# Minibinder design against a DUF1579 domain-containing protein

The target is a DUF1579 domain-containing protein from the Telluria group.

Target sequence: MIRKFLLAVAMLIAVSAHGAENAACGAPEYMQFDFWVGNWEAFDRGGKLLGHTVIEKVEQGCVLQEWWRGNGTENGAGTSLSMYDRKHKLWRHVWTSARGNFAPIDGGWQGDRMLMTGYFINDKGEREFHRTVWKPIPGGVHHVWDASTDGGVTWTVLHEAWLRRTDKVLVK

Starting binder sequence, the first reference: MTKRRNDDGRIVYDLDVRDPDTGDVLATITIAADADDETLVALVVPFLADEDADLSFADVMAEVRRGHQRIVREWRAWRRRR

All structures here are computed models, and every effect on binding is a computational call, based on how well a structure prediction model rates the interface; nothing has been measured.

## Leu43 to His, Phe47 to Leu, Asp50 to Leu

Predicted consequence of Leu43 to His, Phe47 to Leu and Asp50 to Leu: weakened binding. In the reference, the binder's helix residue Leu43 packs on target Phe129 and Gly151, Phe47 covers target Tyr119, Arg127 and Phe129, and the loop residue Asp50 forms a salt bridge with target Arg92. The model places none of the three replacements with confidence. One likely factor is that leucine at 50 has no charge to pair with Arg92, but the three effects can't be separated. The starting design remains the reference.

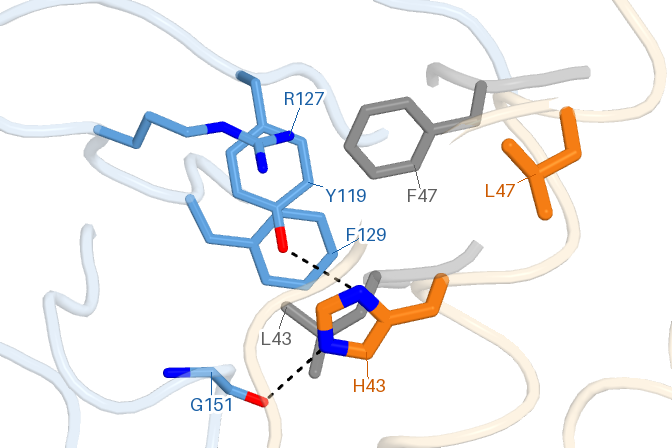
Leu43 to His and Phe47 to Leu, with the old side chains in gray, the new ones in orange and target Tyr119, Arg127, Phe129 and Gly151 in blue. Dashes in these pictures mark polar contacts in a single prediction; some don't hold up in repeat predictions, and the text doesn't count them.

## Val45 to Thr, Ala49 to Ser

The pair Val45 to Thr and Ala49 to Ser is expected to weaken binding by a large margin. Both residues sit on the binder's first helix, against target Asp106, and the backbone of Ala49 also hydrogen-bonds to target Arg92. The variant has no reliable modelled contacts at either position. Both mutations add a hydroxyl with little change in size, and the contacts don't explain so large a drop. The reference is unchanged.

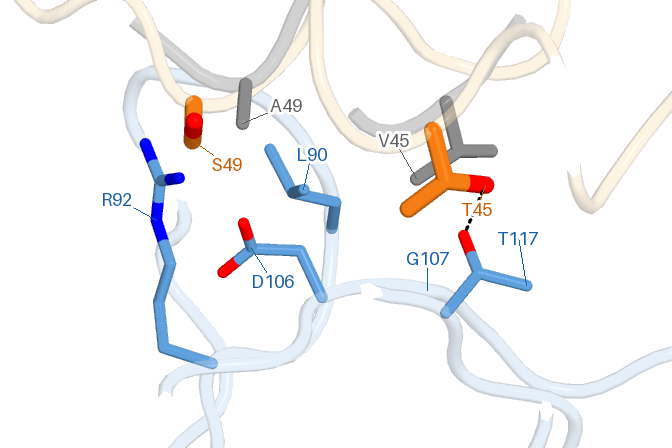
Val45 to Thr and Ala49 to Ser, near target Leu90, Arg92, Asp106, Gly107 and Thr117.

## Thr28 to Trp, Phe47 to Ala

Thr28 to Trp with Phe47 to Ala was evaluated for its effect on binding to the target, and the computed call is strongly unfavorable. Thr28, on a binder strand, gives a backbone hydrogen bond to target Arg127. Phe47 lies against that same arginine and against target Tyr119 and Phe129. Neither new residue settles into a trustworthy position. Alanine is probably too small to fill the space of a phenylalanine, though the tryptophan may contribute to the loss. Neither mutation is kept.

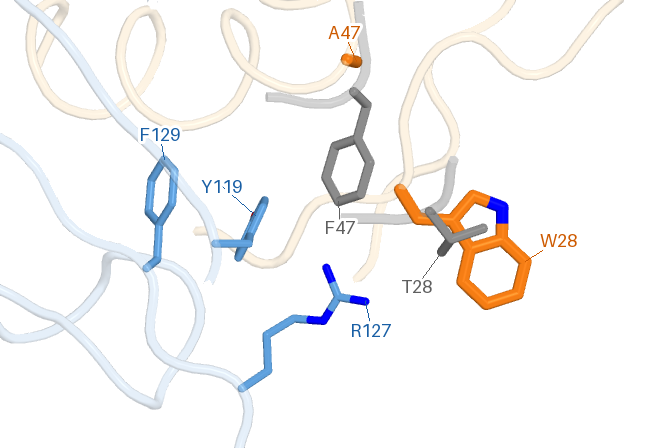
Thr28 to Trp and Phe47 to Ala, with target Tyr119, Arg127 and Phe129.

## Glu38 to Lys, Pro46 to Arg, Leu48 to Phe

Predicted outcome of Glu38 to Lys, Pro46 to Arg and Leu48 to Phe: strongly destabilizes the complex with the target. In the reference, the binder's Glu38 makes a salt bridge with target Arg113 and packs on Leu115. Pro46 rests on target Thr117, Gly118, Tyr119 and Phe129, while Leu48 only grazes Leu90. The model is unsure of all three new contacts. Lysine at 38 likely repels Arg113, since both are positive, but the share of each mutation is unknown. The reference carries on as before.

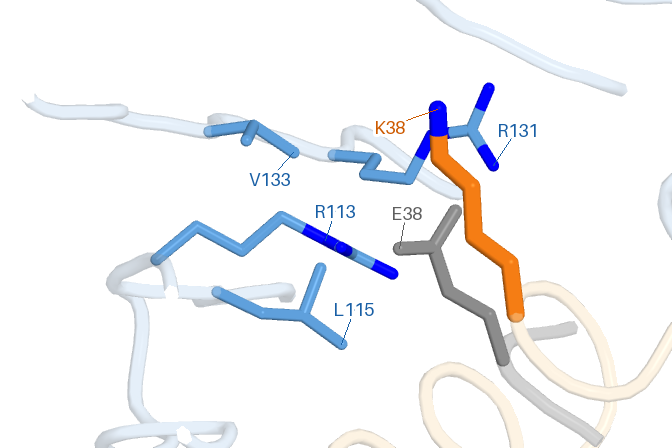
Glu38 to Lys, laid onto the earlier design's pose, with target Arg113, Leu115, Arg131 and Val133.

## Phe47 to Tyr, Glu51 to Arg

The predicted engagement of the Phe47 to Tyr, Glu51 to Arg variant with the target likely fades. Phe47 is the aromatic contact to target Tyr119, Arg127 and Phe129; Glu51, in the loop after the helix, hydrogen-bonds to target His88 through its backbone. Neither contact is modelled with confidence after the change. Tyrosine keeps the ring but adds a polar hydroxyl, which may suit this spot less well. The arginine could matter too, so the cause stays open, and the reference stands.

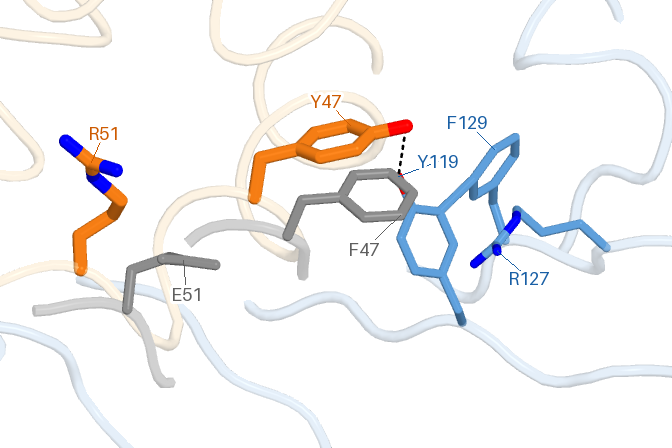
Phe47 to Tyr and Glu51 to Arg, with target Tyr119, Arg127 and Phe129.

## Arg10 to Ala, Ile29 to Val

Predicted binding strength for the Arg10 to Ala, Ile29 to Val variant seems far lower than for the reference. Arg10, on a binder strand, packs on target Val153, whereas Ile29 has no lasting contact with the target. Afterwards, the model commits to no contact at either position. Alanine is probably too short to cover Val153 as the arginine does, though that one contact hardly accounts for the size of the drop. Both mutations are left out.

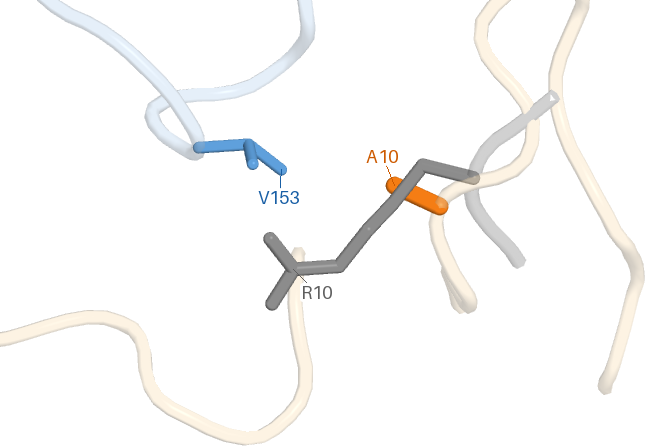
Arg10 to Ala, beside target Val153.

## Arg10 to Lys, Pro46 to Lys

Predicted consequence of Arg10 to Lys and Pro46 to Lys: severely weakened binding. Arg10 is the binder's contact to target Val153, and Pro46 packs on target Thr117, Gly118, Tyr119 and Phe129. The model gives no dependable placement for either lysine. At 46, the mutation puts a positive charge beside target residues that carry none, a plausible source of trouble, but this candidate alone can't show which lysine is responsible. The reference does not move.

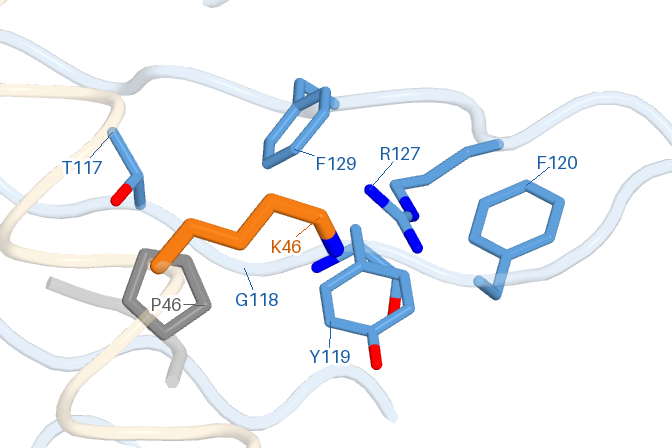
Pro46 to Lys, laid onto the earlier design's pose, with target Thr117, Gly118, Tyr119, Phe120, Arg127 and Phe129.

## Thr28 to Met, Leu43 to Gly, Ala53 to Met

The combination of Thr28 to Met, Leu43 to Gly and Ala53 to Met is expected to weaken binding greatly. Thr28 supplies the backbone hydrogen bond to target Arg127, Leu43 packs on target Phe129 and Gly151, and the loop residue Ala53 touches target Lys87. None of these contacts is confidently modelled in the variant. Glycine has no side chain to lay against Phe129, which likely costs packing, but the other two mutations may share the blame. The reference is still the starting design.

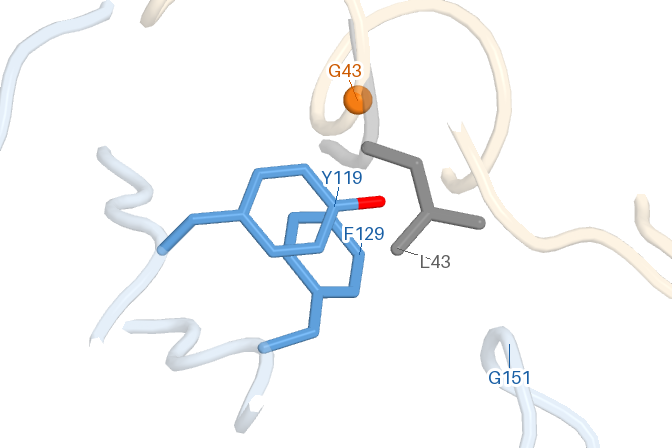
Leu43 to Gly, with target Tyr119, Phe129 and Gly151.

## Arg10 to Lys, Ala42 to Val, Phe57 to Met

Arg10 to Lys, Ala42 to Val and Phe57 to Met were evaluated together for their effect on binding to the target, and the computed call is strongly favorable. Lys10 keeps the contact with target Val153. At 42, where alanine offered a backbone hydrogen bond to target Thr117, valine packs on Leu115, Thr117, Arg131 and Trp155. Met57, on the second helix, gains target Leu90, and the unchanged Glu38 now also packs on Arg131. Valine's larger nonpolar side chain probably helps, though the gain belongs to the set. All three mutations enter the new reference.

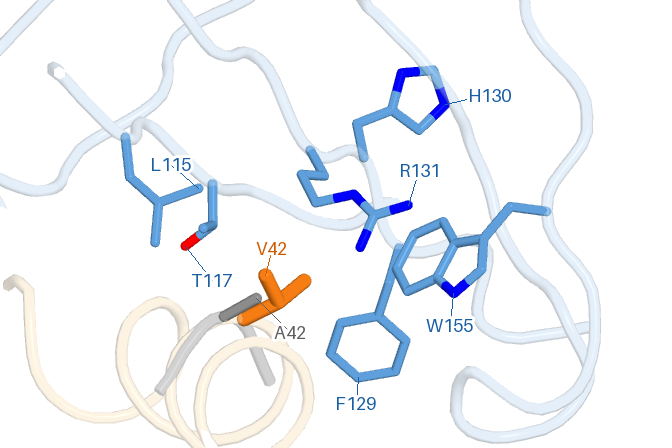
Ala42 to Val, with target Leu115, Thr117, Phe129, His130, Arg131 and Trp155.

## Lys10 to Ile, Thr30 to Glu, Glu38 to Phe

Predicted outcome of Lys10 to Ile, Thr30 to Glu and Glu38 to Phe: strongly destabilizes the complex with the target. In the new reference, Glu38 forms salt bridges with target Arg113 and Arg131, Lys10 packs on Val153, and Thr30 lightly brushes Gly151. The variant's contacts at all three positions are uncertain. Phenylalanine can't replace the negative charge facing two arginines, a likely part of the loss. The reference keeps Lys10, Thr30 and Glu38.

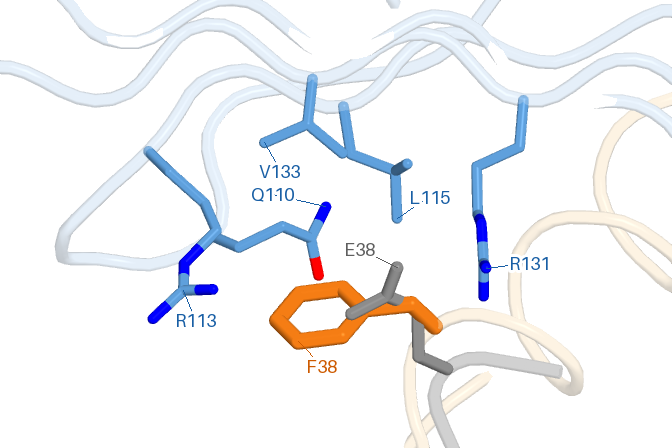
Glu38 to Phe, with target Gln110, Arg113, Leu115, Arg131 and Val133.

## Phe47 to Trp, Asp50 to Asn

The predicted engagement of the Phe47 to Trp, Asp50 to Asn variant with the target likely fades sharply. Here the contacts are readable. Trp47 still packs on target Tyr119 and Arg127 but loses Phe129. Asn50 makes only slight contact with target Arg92, where Asp50 had a salt bridge, and Thr28 loses its backbone hydrogen bond to Arg127. Asparagine is neutral, which would explain the missing salt bridge. The reference stays put.

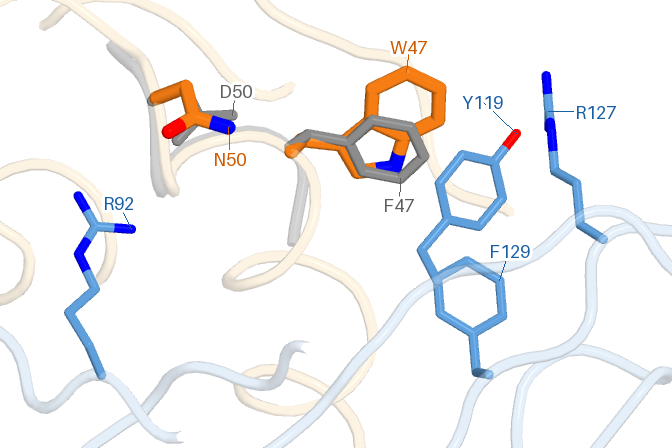
Phe47 to Trp and Asp50 to Asn, with target Arg92, Tyr119, Arg127 and Phe129.

## Glu51 to Lys, Asp52 to Glu

Predicted binding strength for the Glu51 to Lys, Asp52 to Glu variant seems higher than for the reference. Lys51 gives up the backbone hydrogen bond to target His88 and just touches it. Glu52, where aspartate had no steady contact, packs on target Lys87 and His88 and forms a salt bridge with Lys87. Elsewhere, the binder's Ala32 gains a backbone-to-backbone hydrogen bond with Gly151 and packs on Val153. Glutamate's longer acidic side chain likely helps it meet Lys87. Both mutations are carried forward.

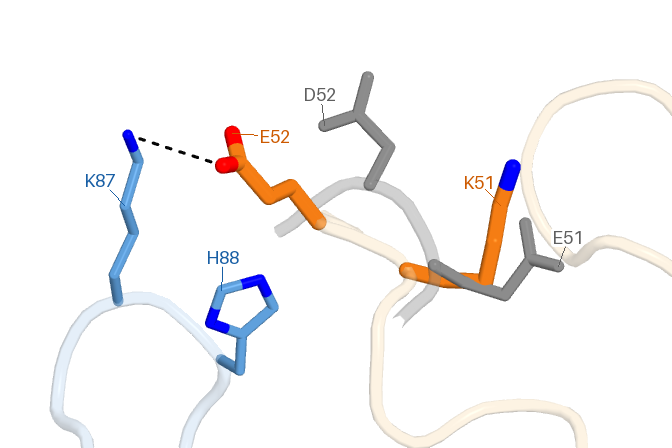
Glu51 to Lys and Asp52 to Glu, with target Lys87 and His88.

## Phe47 to Thr, Asp50 to Gln

Predicted consequence of Phe47 to Thr and Asp50 to Gln: severely weakened binding. Phe47 holds the packing against target Tyr119, Arg127 and Phe129, and Asp50 the salt bridge with target Arg92. The model has no firm position for either replacement. Threonine is smaller and has no aromatic ring, so it likely covers less of this surface; the loss of charge at 50 may add to the damage. The reference retains Phe47 and Asp50.

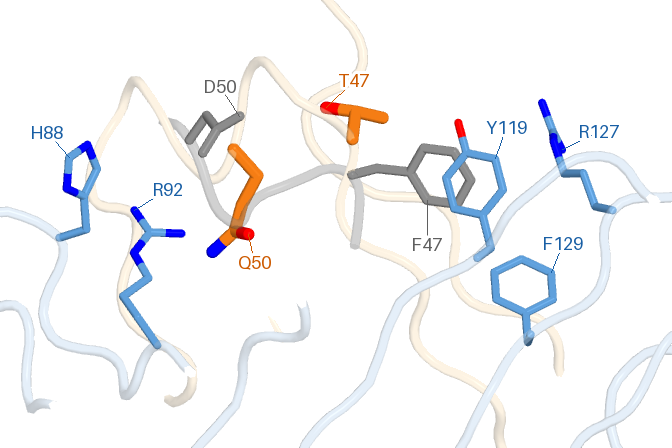
Phe47 to Thr and Asp50 to Gln, laid onto the earlier design's pose, with target His88, Arg92, Tyr119, Arg127 and Phe129.

## Leu43 to Met, Ala53 to Leu

The pair Leu43 to Met and Ala53 to Leu is expected to improve binding. Met43 keeps leucine's packing on target Phe129 and Gly151 and adds Trp155. Leu53 makes a backbone hydrogen bond to target Lys89, which Ala53 scarcely touched. Ala32 no longer packs on Val153. Methionine's long nonpolar side chain plausibly suits the spot beside Trp155, but the two mutations were not tested apart. Both join the reference.

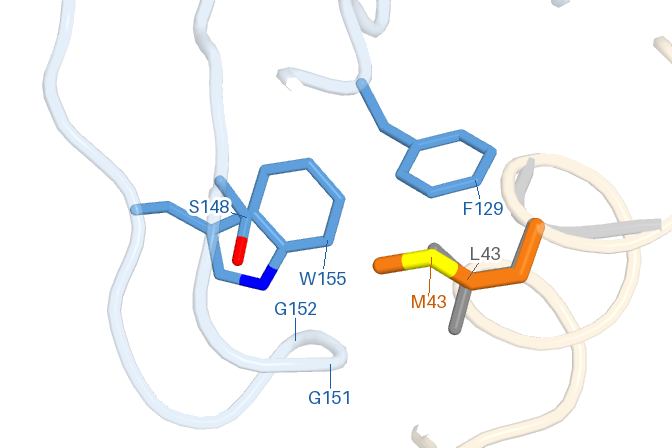
Leu43 to Met, with target Phe129, Ser148, Gly151, Gly152 and Trp155.

## Val41 to Ser, Val42 to Gln

Val41 to Ser with Val42 to Gln was evaluated for its effect on binding to the target, and the computed call is strongly unfavorable. Ser41 loses Val41's packing on target Leu115. Gln42 packs there instead and keeps the backbone hydrogen bond to Thr117, but no longer packs on Thr117, Arg131 or Trp155. The whole pose shifts: Lys10 leaves Val153, Ala32 loses its bond to Gly151, and Glu38 loses its salt bridge with Arg113. New contacts from the binder's Arg4 to target Glu126 and Asn6 to Thr149 don't compensate. Polar side chains probably suit this nonpolar patch poorly. Both valines stay in the reference.

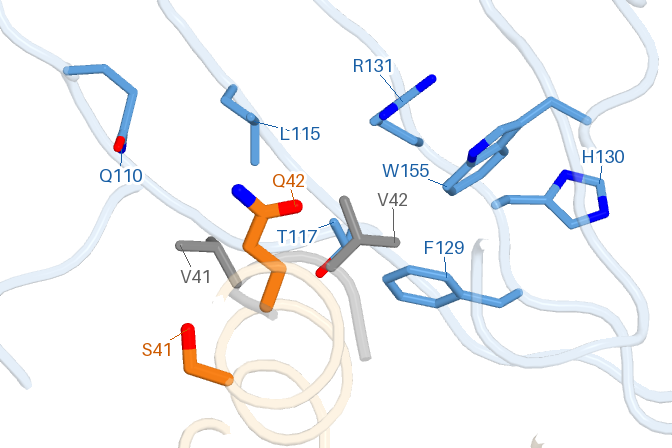
Val41 to Ser and Val42 to Gln, with target Gln110, Leu115, Thr117, Phe129, His130, Arg131 and Trp155.

## Ala49 to Ile, Glu52 to Leu

Predicted outcome of Ala49 to Ile and Glu52 to Leu: strongly destabilizes the complex with the target. Ala49 packs on target Asp106 and gives a backbone hydrogen bond to Arg92, while Glu52 holds the salt bridge with Lys87. Neither region is confidently modelled in the variant. Leucine can't form that salt bridge, a likely cost, and the bulkier isoleucine may also play a part. The reference is kept.

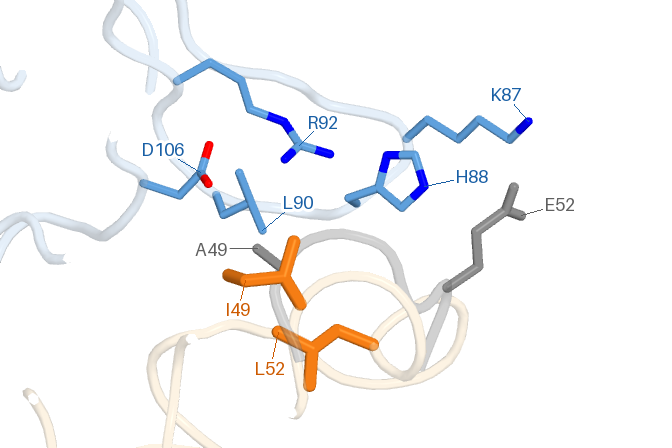
Ala49 to Ile and Glu52 to Leu, with target Lys87, His88, Leu90, Arg92 and Asp106.

## The final design

The best design carries Arg10 to Lys, Ala42 to Val, Leu43 to Met, Glu51 to Lys, Asp52 to Glu, Ala53 to Leu and Phe57 to Met. Its predicted binding is far better than that of the starting design.

Final binder sequence: MTKRRNDDGKIVYDLDVRDPDTGDVLATITIAADADDETLVVMVVPFLADKELDLSMADVMAEVRRGHQRIVREWRAWRRRR

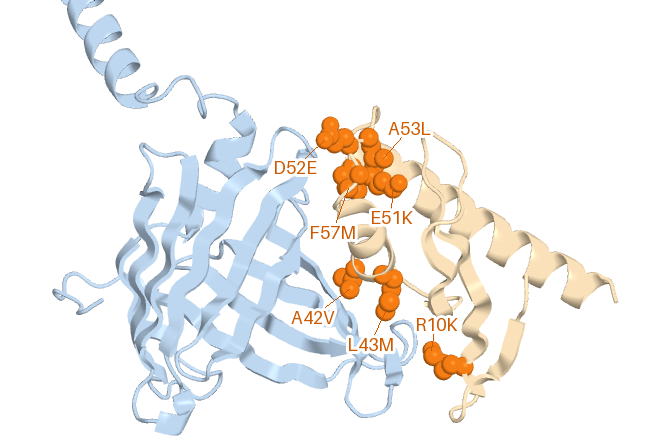
The whole final complex, with the target in pale blue, the binder in pale orange and the side chains that differ from the start as orange spheres.

## What this target wants from a binder

The predictions favor a binder whose first helix is nonpolar in the middle and acidic where it meets the target's basic residues. Position 47 wants phenylalanine: leucine, alanine, tyrosine, tryptophan and threonine all do worse, though each came with another mutation. Next to it, the predictions favor Pro46 over arginine or lysine, valine at 41 and 42, and a long nonpolar side chain such as methionine at 43, where histidine and glycine sit in losing candidates.

Acids are favored at 38, facing target Arg113 and Arg131; at 50, facing Arg92; and at 52, where glutamate reaches Lys87. Neutral or positive replacements at these positions appear only in weaker candidates, always alongside other mutations. Ala49 is best left small and nonpolar, as both serine and isoleucine accompany large losses. Lysine at 10 works in the final design, but its own contribution was never isolated.

The things to avoid are positive charge at 38 or 46, polar side chains at 41 and 42, and loss of the acids that face the target's arginines and lysine.